The binder covers an exposed β-strand edge of 4-oxalocrotonate tautomerase from Alphaproteobacteria, along with the hydrophobic groove between that strand and a neighboring helix. Both the structures and the effects on binding are computational predictions, not experimental measurements.

Target: MPHIDIAYFDKELTETQLAQLDKDLTQVICTCLKVPASAVSIGLEPVAPDVWNTQIALPRIVTRAASLLRQPDYPLPKPDTAHQTKDI

Starting minibinder: SSLSAATRERIQEVTDAALAAFNANSIVSEDTIDAVEEIFDEFLEEADEDDRIIYRTLKSIVTTTYRFFLANNDDGEEVYVYISIDLYDFFLNQ

Predicted structure:
């Protein structure tokens, strides 16, 4: 079953906005994969901006980029990490 | 269609690599949408037929998510998004 997790900078989303996101993502998945809407699940994880680097960027984005066979050729989108050194 | 265990493992590896490449540009902006589209277009150019459904699905999910947040952000608001997609169970059950 297709599952999507979305972490995002904590902001209030109205019930109407959440319904729109659910509808649009579910329709895309149903169209692309030819599955019924009942097969789709979507998880939302609002994250406070001041912990984004420690909860998301470092453990999920930077760590995965370092383990890639090919490193991305564009700058990472995060401010300093726990090391506080960016000379390289 | 039904897929072998080795093919399903490859699909998840490709999905993880593609997600890692664009999640490194996780700030929501028109530039990020353009970068995502370029990344997936490169994958699609080299893709076999079996892989194309994966890349189209990933491209559509990521761009739909980014467009949603871009449309709902105030001008100048910085919103970061990280997207994790698991298609593996779908292919196991086909």

Binder residues Y80, Y82 and S84, together with D86, pair backbone to backbone with the target's F9, A7, D5 and H3. The binder's third helix lays I61, T64, T65, F68 and F69 along the groove. Each variant makes its swaps in the current lead, the best binder so far.

The first variant, V to A at position 36 and F to W at position 90, is expected to help and becomes the current lead. F90 rests against target L33 and V35. W90 gives up V35 but keeps L33 and hydrogen-bonds to its backbone, something an indole NH allows. Binder I85 also picks up target I4. Position 36 makes no lasting contact, so W90 is the likelier contributor, though it isn't isolated.

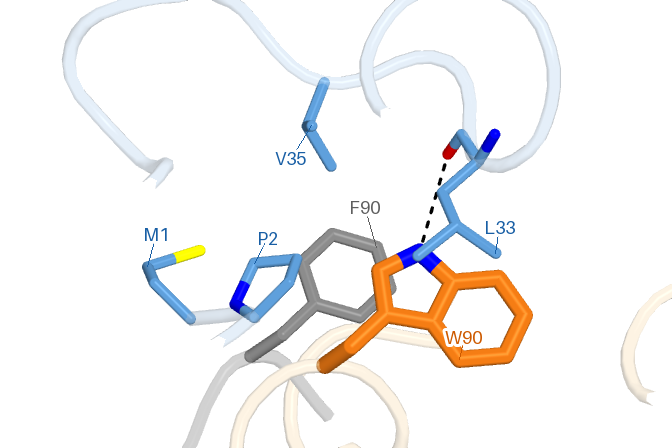
F to W at position 90, with the old side chain gray, the new one orange, and target M1, P2, L33 and V35 blue. Throughout, dashed lines are the polar contacts of just the one model drawn; some don't hold up in repeat predictions, and the text doesn't count them.

Next come A to L at position 17, I to P at 27, R to W at 56 and N to Y at 72. They are expected to hurt badly, and no reliable complex emerges. Binder N72 normally hydrogen-bonds to target K11 and Q17, a polar arrangement that a bulky tyrosine may disrupt.

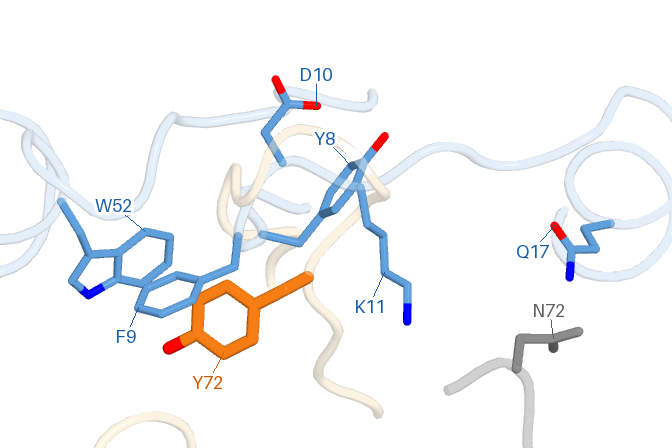
N to Y at position 72, overlaid on the earlier pose beside target K11 and Q17.

Combining A to W at position 21, N to T at 72 and V to Y at 81 is expected to hurt severely, leaving the placement uncertain. Threonine may be too short to reach target Q17, while tyrosine could crowd the spot where binder V81 only grazes target A7, Y8 and W52.

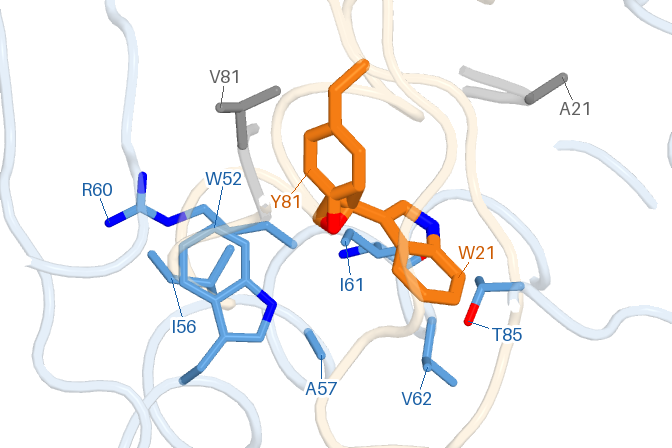
V to Y at position 81 and A to W at 21, overlaid on the earlier pose near target W52, I56 and R60.

With N to H at position 23, I to V at 27, A to G at 35 and I to F at 61, the variant is expected to hurt binding. Binder F61 keeps target I4 but trades I29 for L25, and the binder shifts, perhaps to accommodate the ring. The other swaps leave their own contacts unchanged.

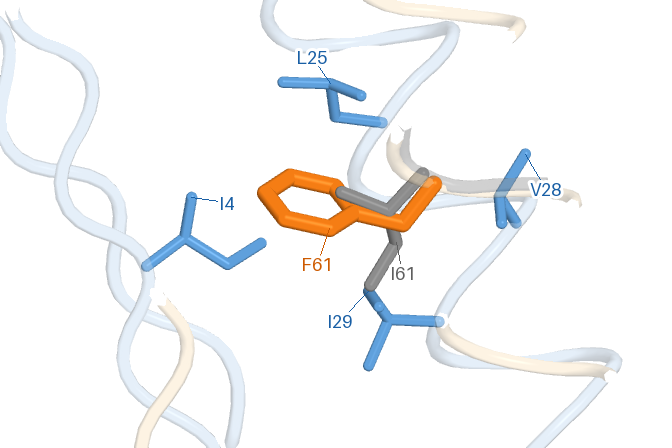
I to F at position 61 among target I4, L25, V28 and I29.

Swapping E to Q at position 13, A to L at 24, R to E at 56 and F to V at 69 is expected to hurt a great deal. The binder moves, V69 lacks the contact F69 makes with target Y8, and I85 leaves target I4. Losing the ring is a plausible cause, since the other replaced residues hardly reach the target.

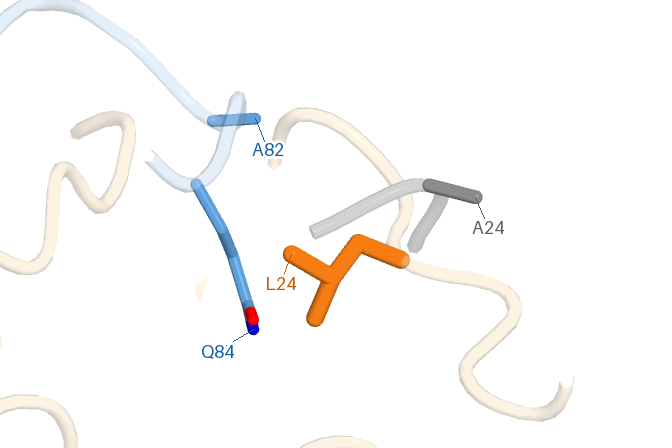
A to L at position 24 near target A82 and Q84, with the old binder overlaid on the new pose.

Together, A to R at position 35, Y to K at 80 and S to R at 84 are expected to help, and all carry forward. The strand pairing survives, K80 lies against target F9 and W52 as tyrosine did, and binder N25 gains a hydrogen bond to that W52. R84 puts a positive charge opposite target D5, which may be favorable, although no salt bridge appears in this model. Position 35 stays off the interface.

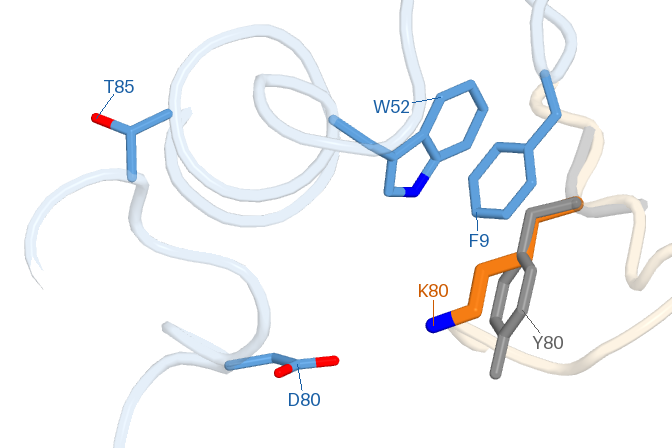
Y to K at position 80 beside target F9 and W52.

The next variant has T to I at position 15, I to L at 27, D to S at 50 and T to I at 65. It is expected to help and takes over as the current lead. Of these positions, only 65 consistently touches the target. Threonine reaches target I6, whereas isoleucine reaches both I6 and L25, so replacing a hydroxyl with hydrocarbon probably suits the groove. Binder I61 also gains target L25 and binder L87 gains target P2, while binder I53 loses target L33.

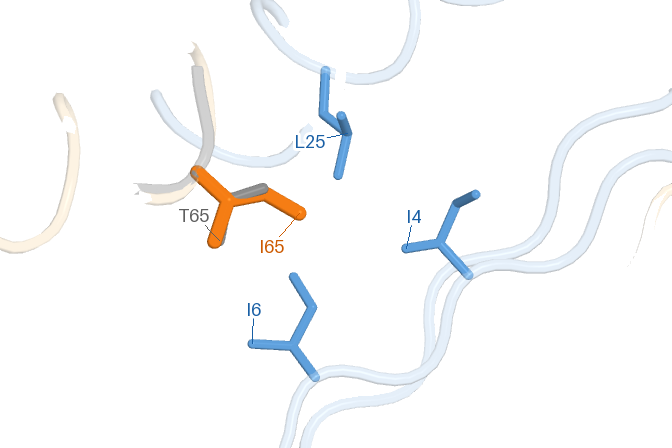
T to I at position 65 with target I4, I6 and L25.

Changing N to E at position 23, I to K at 65, F to W at 68 and F to Q at 69 is expected to hurt heavily. No dependable pose results. Lysine would bring a charge against target I6 and L25, and glutamine would remove aromatic packing on I6 and Y8; either could spoil the fit.

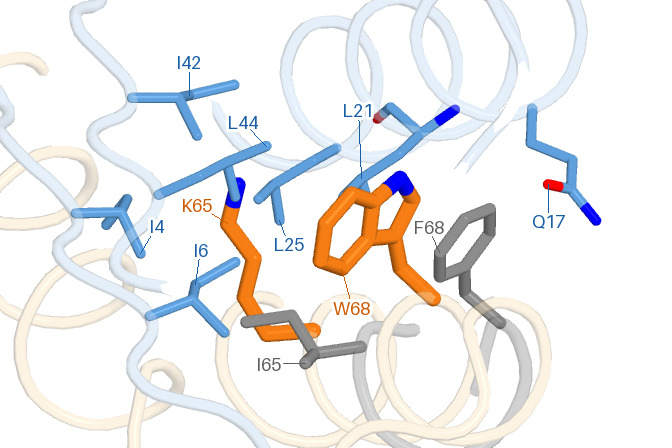
F to W at position 68 and I to K at 65, overlaid on the earlier pose near target I6, Q17, L21 and L25.

Pairing R to E at position 56 with I to F at 61 is expected to hurt sharply. The contacts don't explain it: position 56 has no stable partner either way, and F61 touches target I4, L25 and I29 just as isoleucine does.

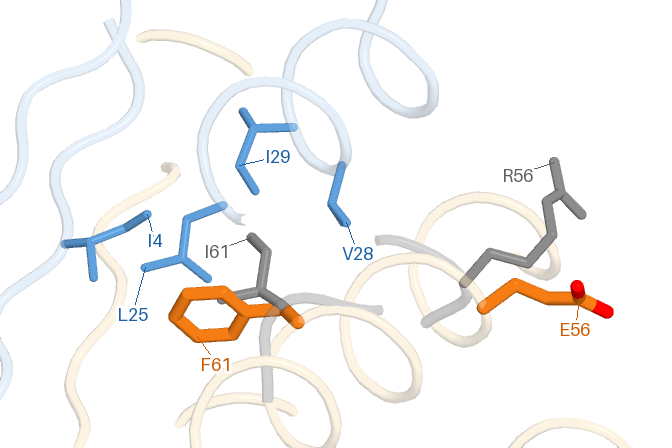
I to F at position 61 and R to E at 56, with target I4, L25, V28 and I29.

Another variant takes F to L at position 68, F to Y at 69, Y to W at 82 and D to Y at 86. This is expected to hurt greatly. Binder Y69 and W82 keep their predecessors' partners, and Y86 adds packing on target H3. However, L68 touches target Q20 and L21 where F68 spans L13, Q17 and L21. That reduced coverage may matter, as may losses elsewhere, including binder N25's hydrogen bond.

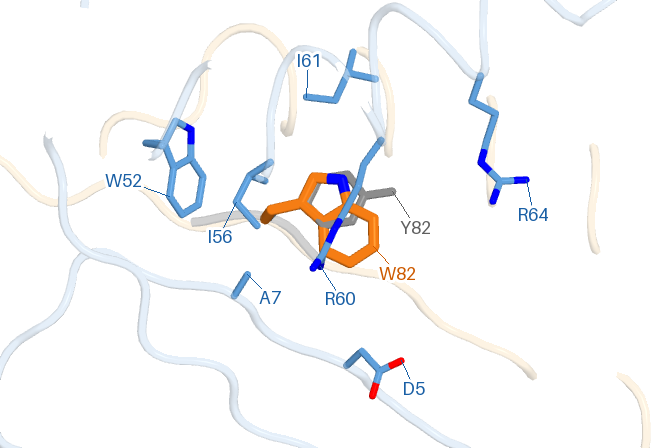
Y to W at position 82 among target A7, W52, I56, R60 and I61.

Taking K to Y at position 80 and R to S at 84 is expected to hurt. The backbone pairing holds, but serine loses the packing and salt bridge that R84 makes with target D5 in the current lead. Binder N25 also lets go of target W52. Because binder R35 stays, this reversal supports the value of K80 and R84 as a pair, without separating them.

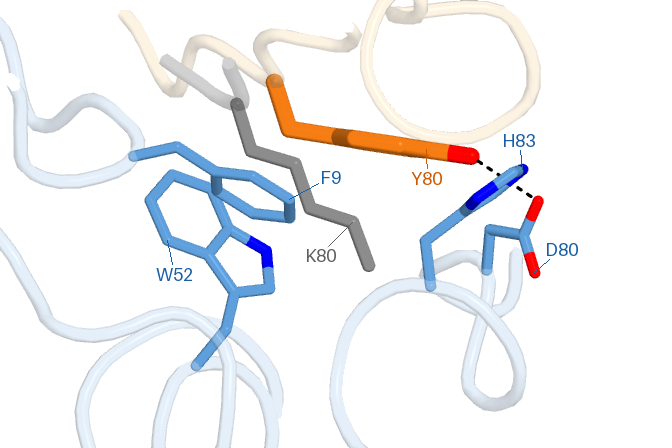
K to Y at position 80 next to target F9 and W52.

The swaps F to L at position 69 and D to T at 86 are expected to hurt. Leucine retains target Y8 but misses I6, suggesting it fills the groove less well, while T86 still pairs with target H3. The binder shifts, and its Y88 gains a backbone bond to target M1 as its I61 loses target I4.

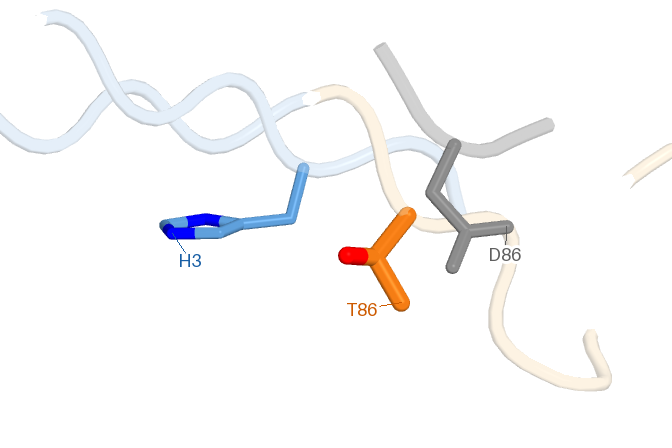
D to T at position 86 opposite target H3.

A variant carrying F to A at position 69, K to E at 80 and W to E at 90 is expected to hurt drastically, and it yields no trustworthy complex. It removes the rings that cover target I6, Y8 and L33, probably loosening both ends of the groove, and reverses the charge beside target F9 and W52.

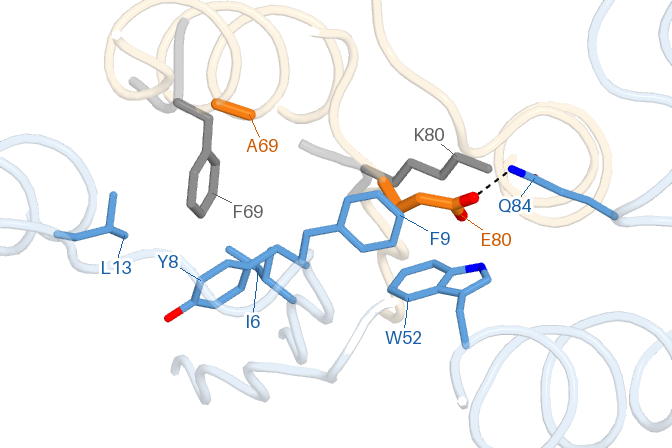
K to E at position 80 and F to A at 69, with target I6, Y8, F9 and W52.

Putting V to M at position 81 alongside L to K at 87 is expected to hurt a lot. Methionine makes firmer contact with target Y8, but lysine only brushes target P2, where leucine sits snugly. The binder shifts and W90 loses its hydrogen bond to target L33, so the losses apparently outweigh the added packing.

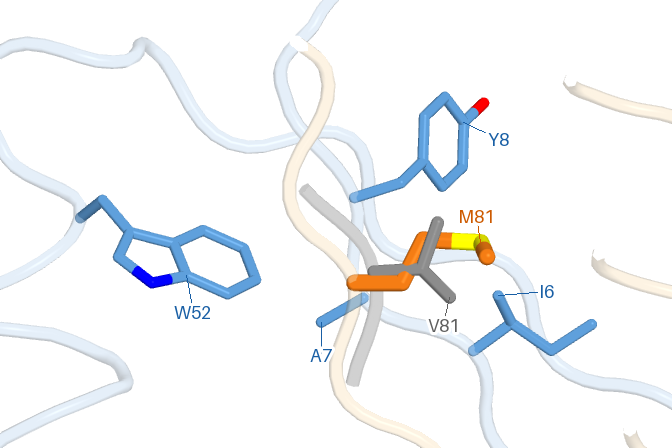
V to M at position 81 near target I6, A7, Y8 and W52.

Then there are R to K at position 56, I to R at 61, E to Q at 78 and L to I at 87. The set is expected to hurt severely, with no convincing pose. R61 is the main suspect among otherwise fairly conservative swaps, since it would place a charge among target I4, L25 and I29.

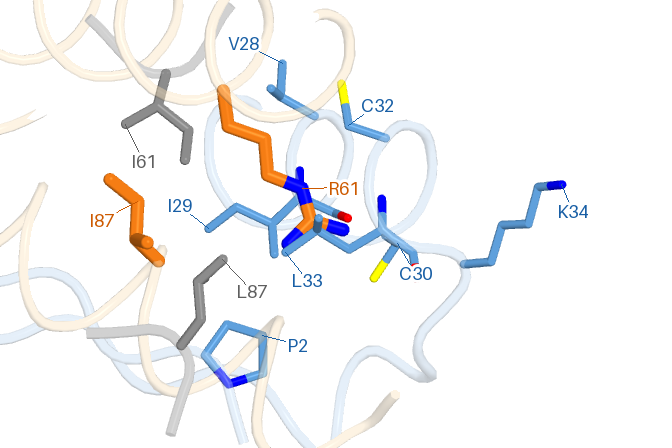
I to R at position 61 and L to I at 87, overlaid on the earlier pose near target P2, I29 and L33.

Introducing I to S at position 53, T to I at 57, I to W at 61 and K to I at 80 is expected to hurt badly. W61 adds target V28 and L33 to its neighbors, but touching more residues need not mean fitting better. Binder I57 loses threonine's contact with target L33, I80 keeps lysine's partners, and E77 loses its salt bridge to target K11.

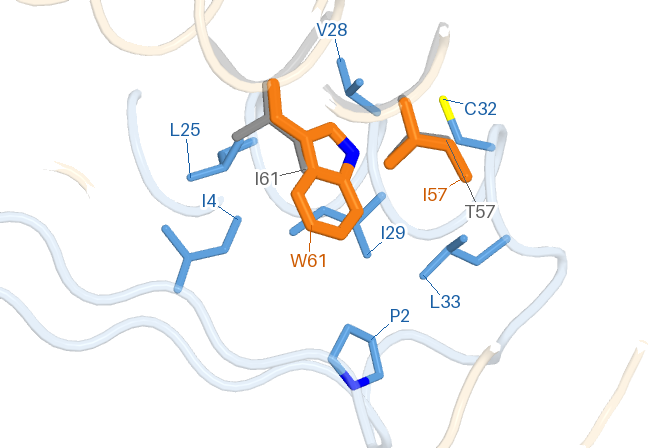
I to W at position 61 and T to I at 57, with target I4, L25, V28, I29, C32 and L33.

The combination of V to N at position 14, K to P at 80 and R to S at 84 is expected to hurt heavily. Proline still touches target F9 and W52, but it has no backbone NH, and the strand hydrogen bonding to F9 disappears. Serine also forfeits the salt bridge to target D5. Both plausibly weaken the strand's predicted hold, while position 14 remains off the interface.

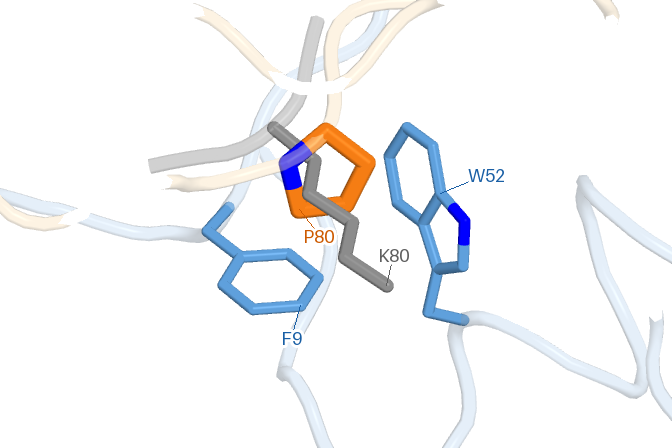
K to P at position 80 against target F9 and W52.

The best design overall is the variant that introduces I65, and it is predicted to be far better than the start. It carries I15, L27, R35, A36, S50, I65, K80, R84 and W90.

Final sequence: SSLSAATRERIQEVIDAALAAFNANSLVSEDTIDRAEEIFDEFLEEADESDRIIYRTLKSIVTTIYRFFLANNDDGEEVKVYIRIDLYDWFLNQ

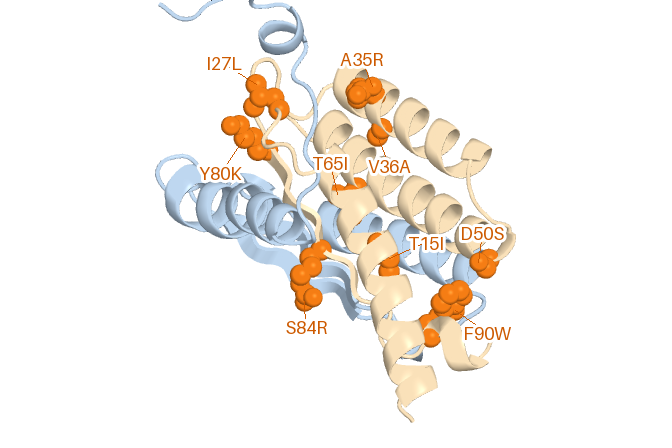
The final complex, with the target pale blue, the binder pale orange and side chains that differ from the start as orange spheres.

For this target, the predictions favor a binder strand with intact backbone pairing at positions 80, 82, 84 and 86. On it, K80 lies over target F9 and W52, Y82 meets the target helix around I56, and R84 faces target D5. In the groove, they favor isoleucine at binder positions 61 and 65 and phenylalanine at 68 and 69. At its ends, binder N72 hydrogen-bonds to target K11 and Q17, and binder W90 to target L33, with binder L87 covering target P2 nearby.

The predictions argue against charges in the groove, aromatic bulk at binder position 61, smaller side chains at 68 or 69, replacing N72, and proline in the pairing strand. Since every variant combines swaps, each of these preferences is an inference.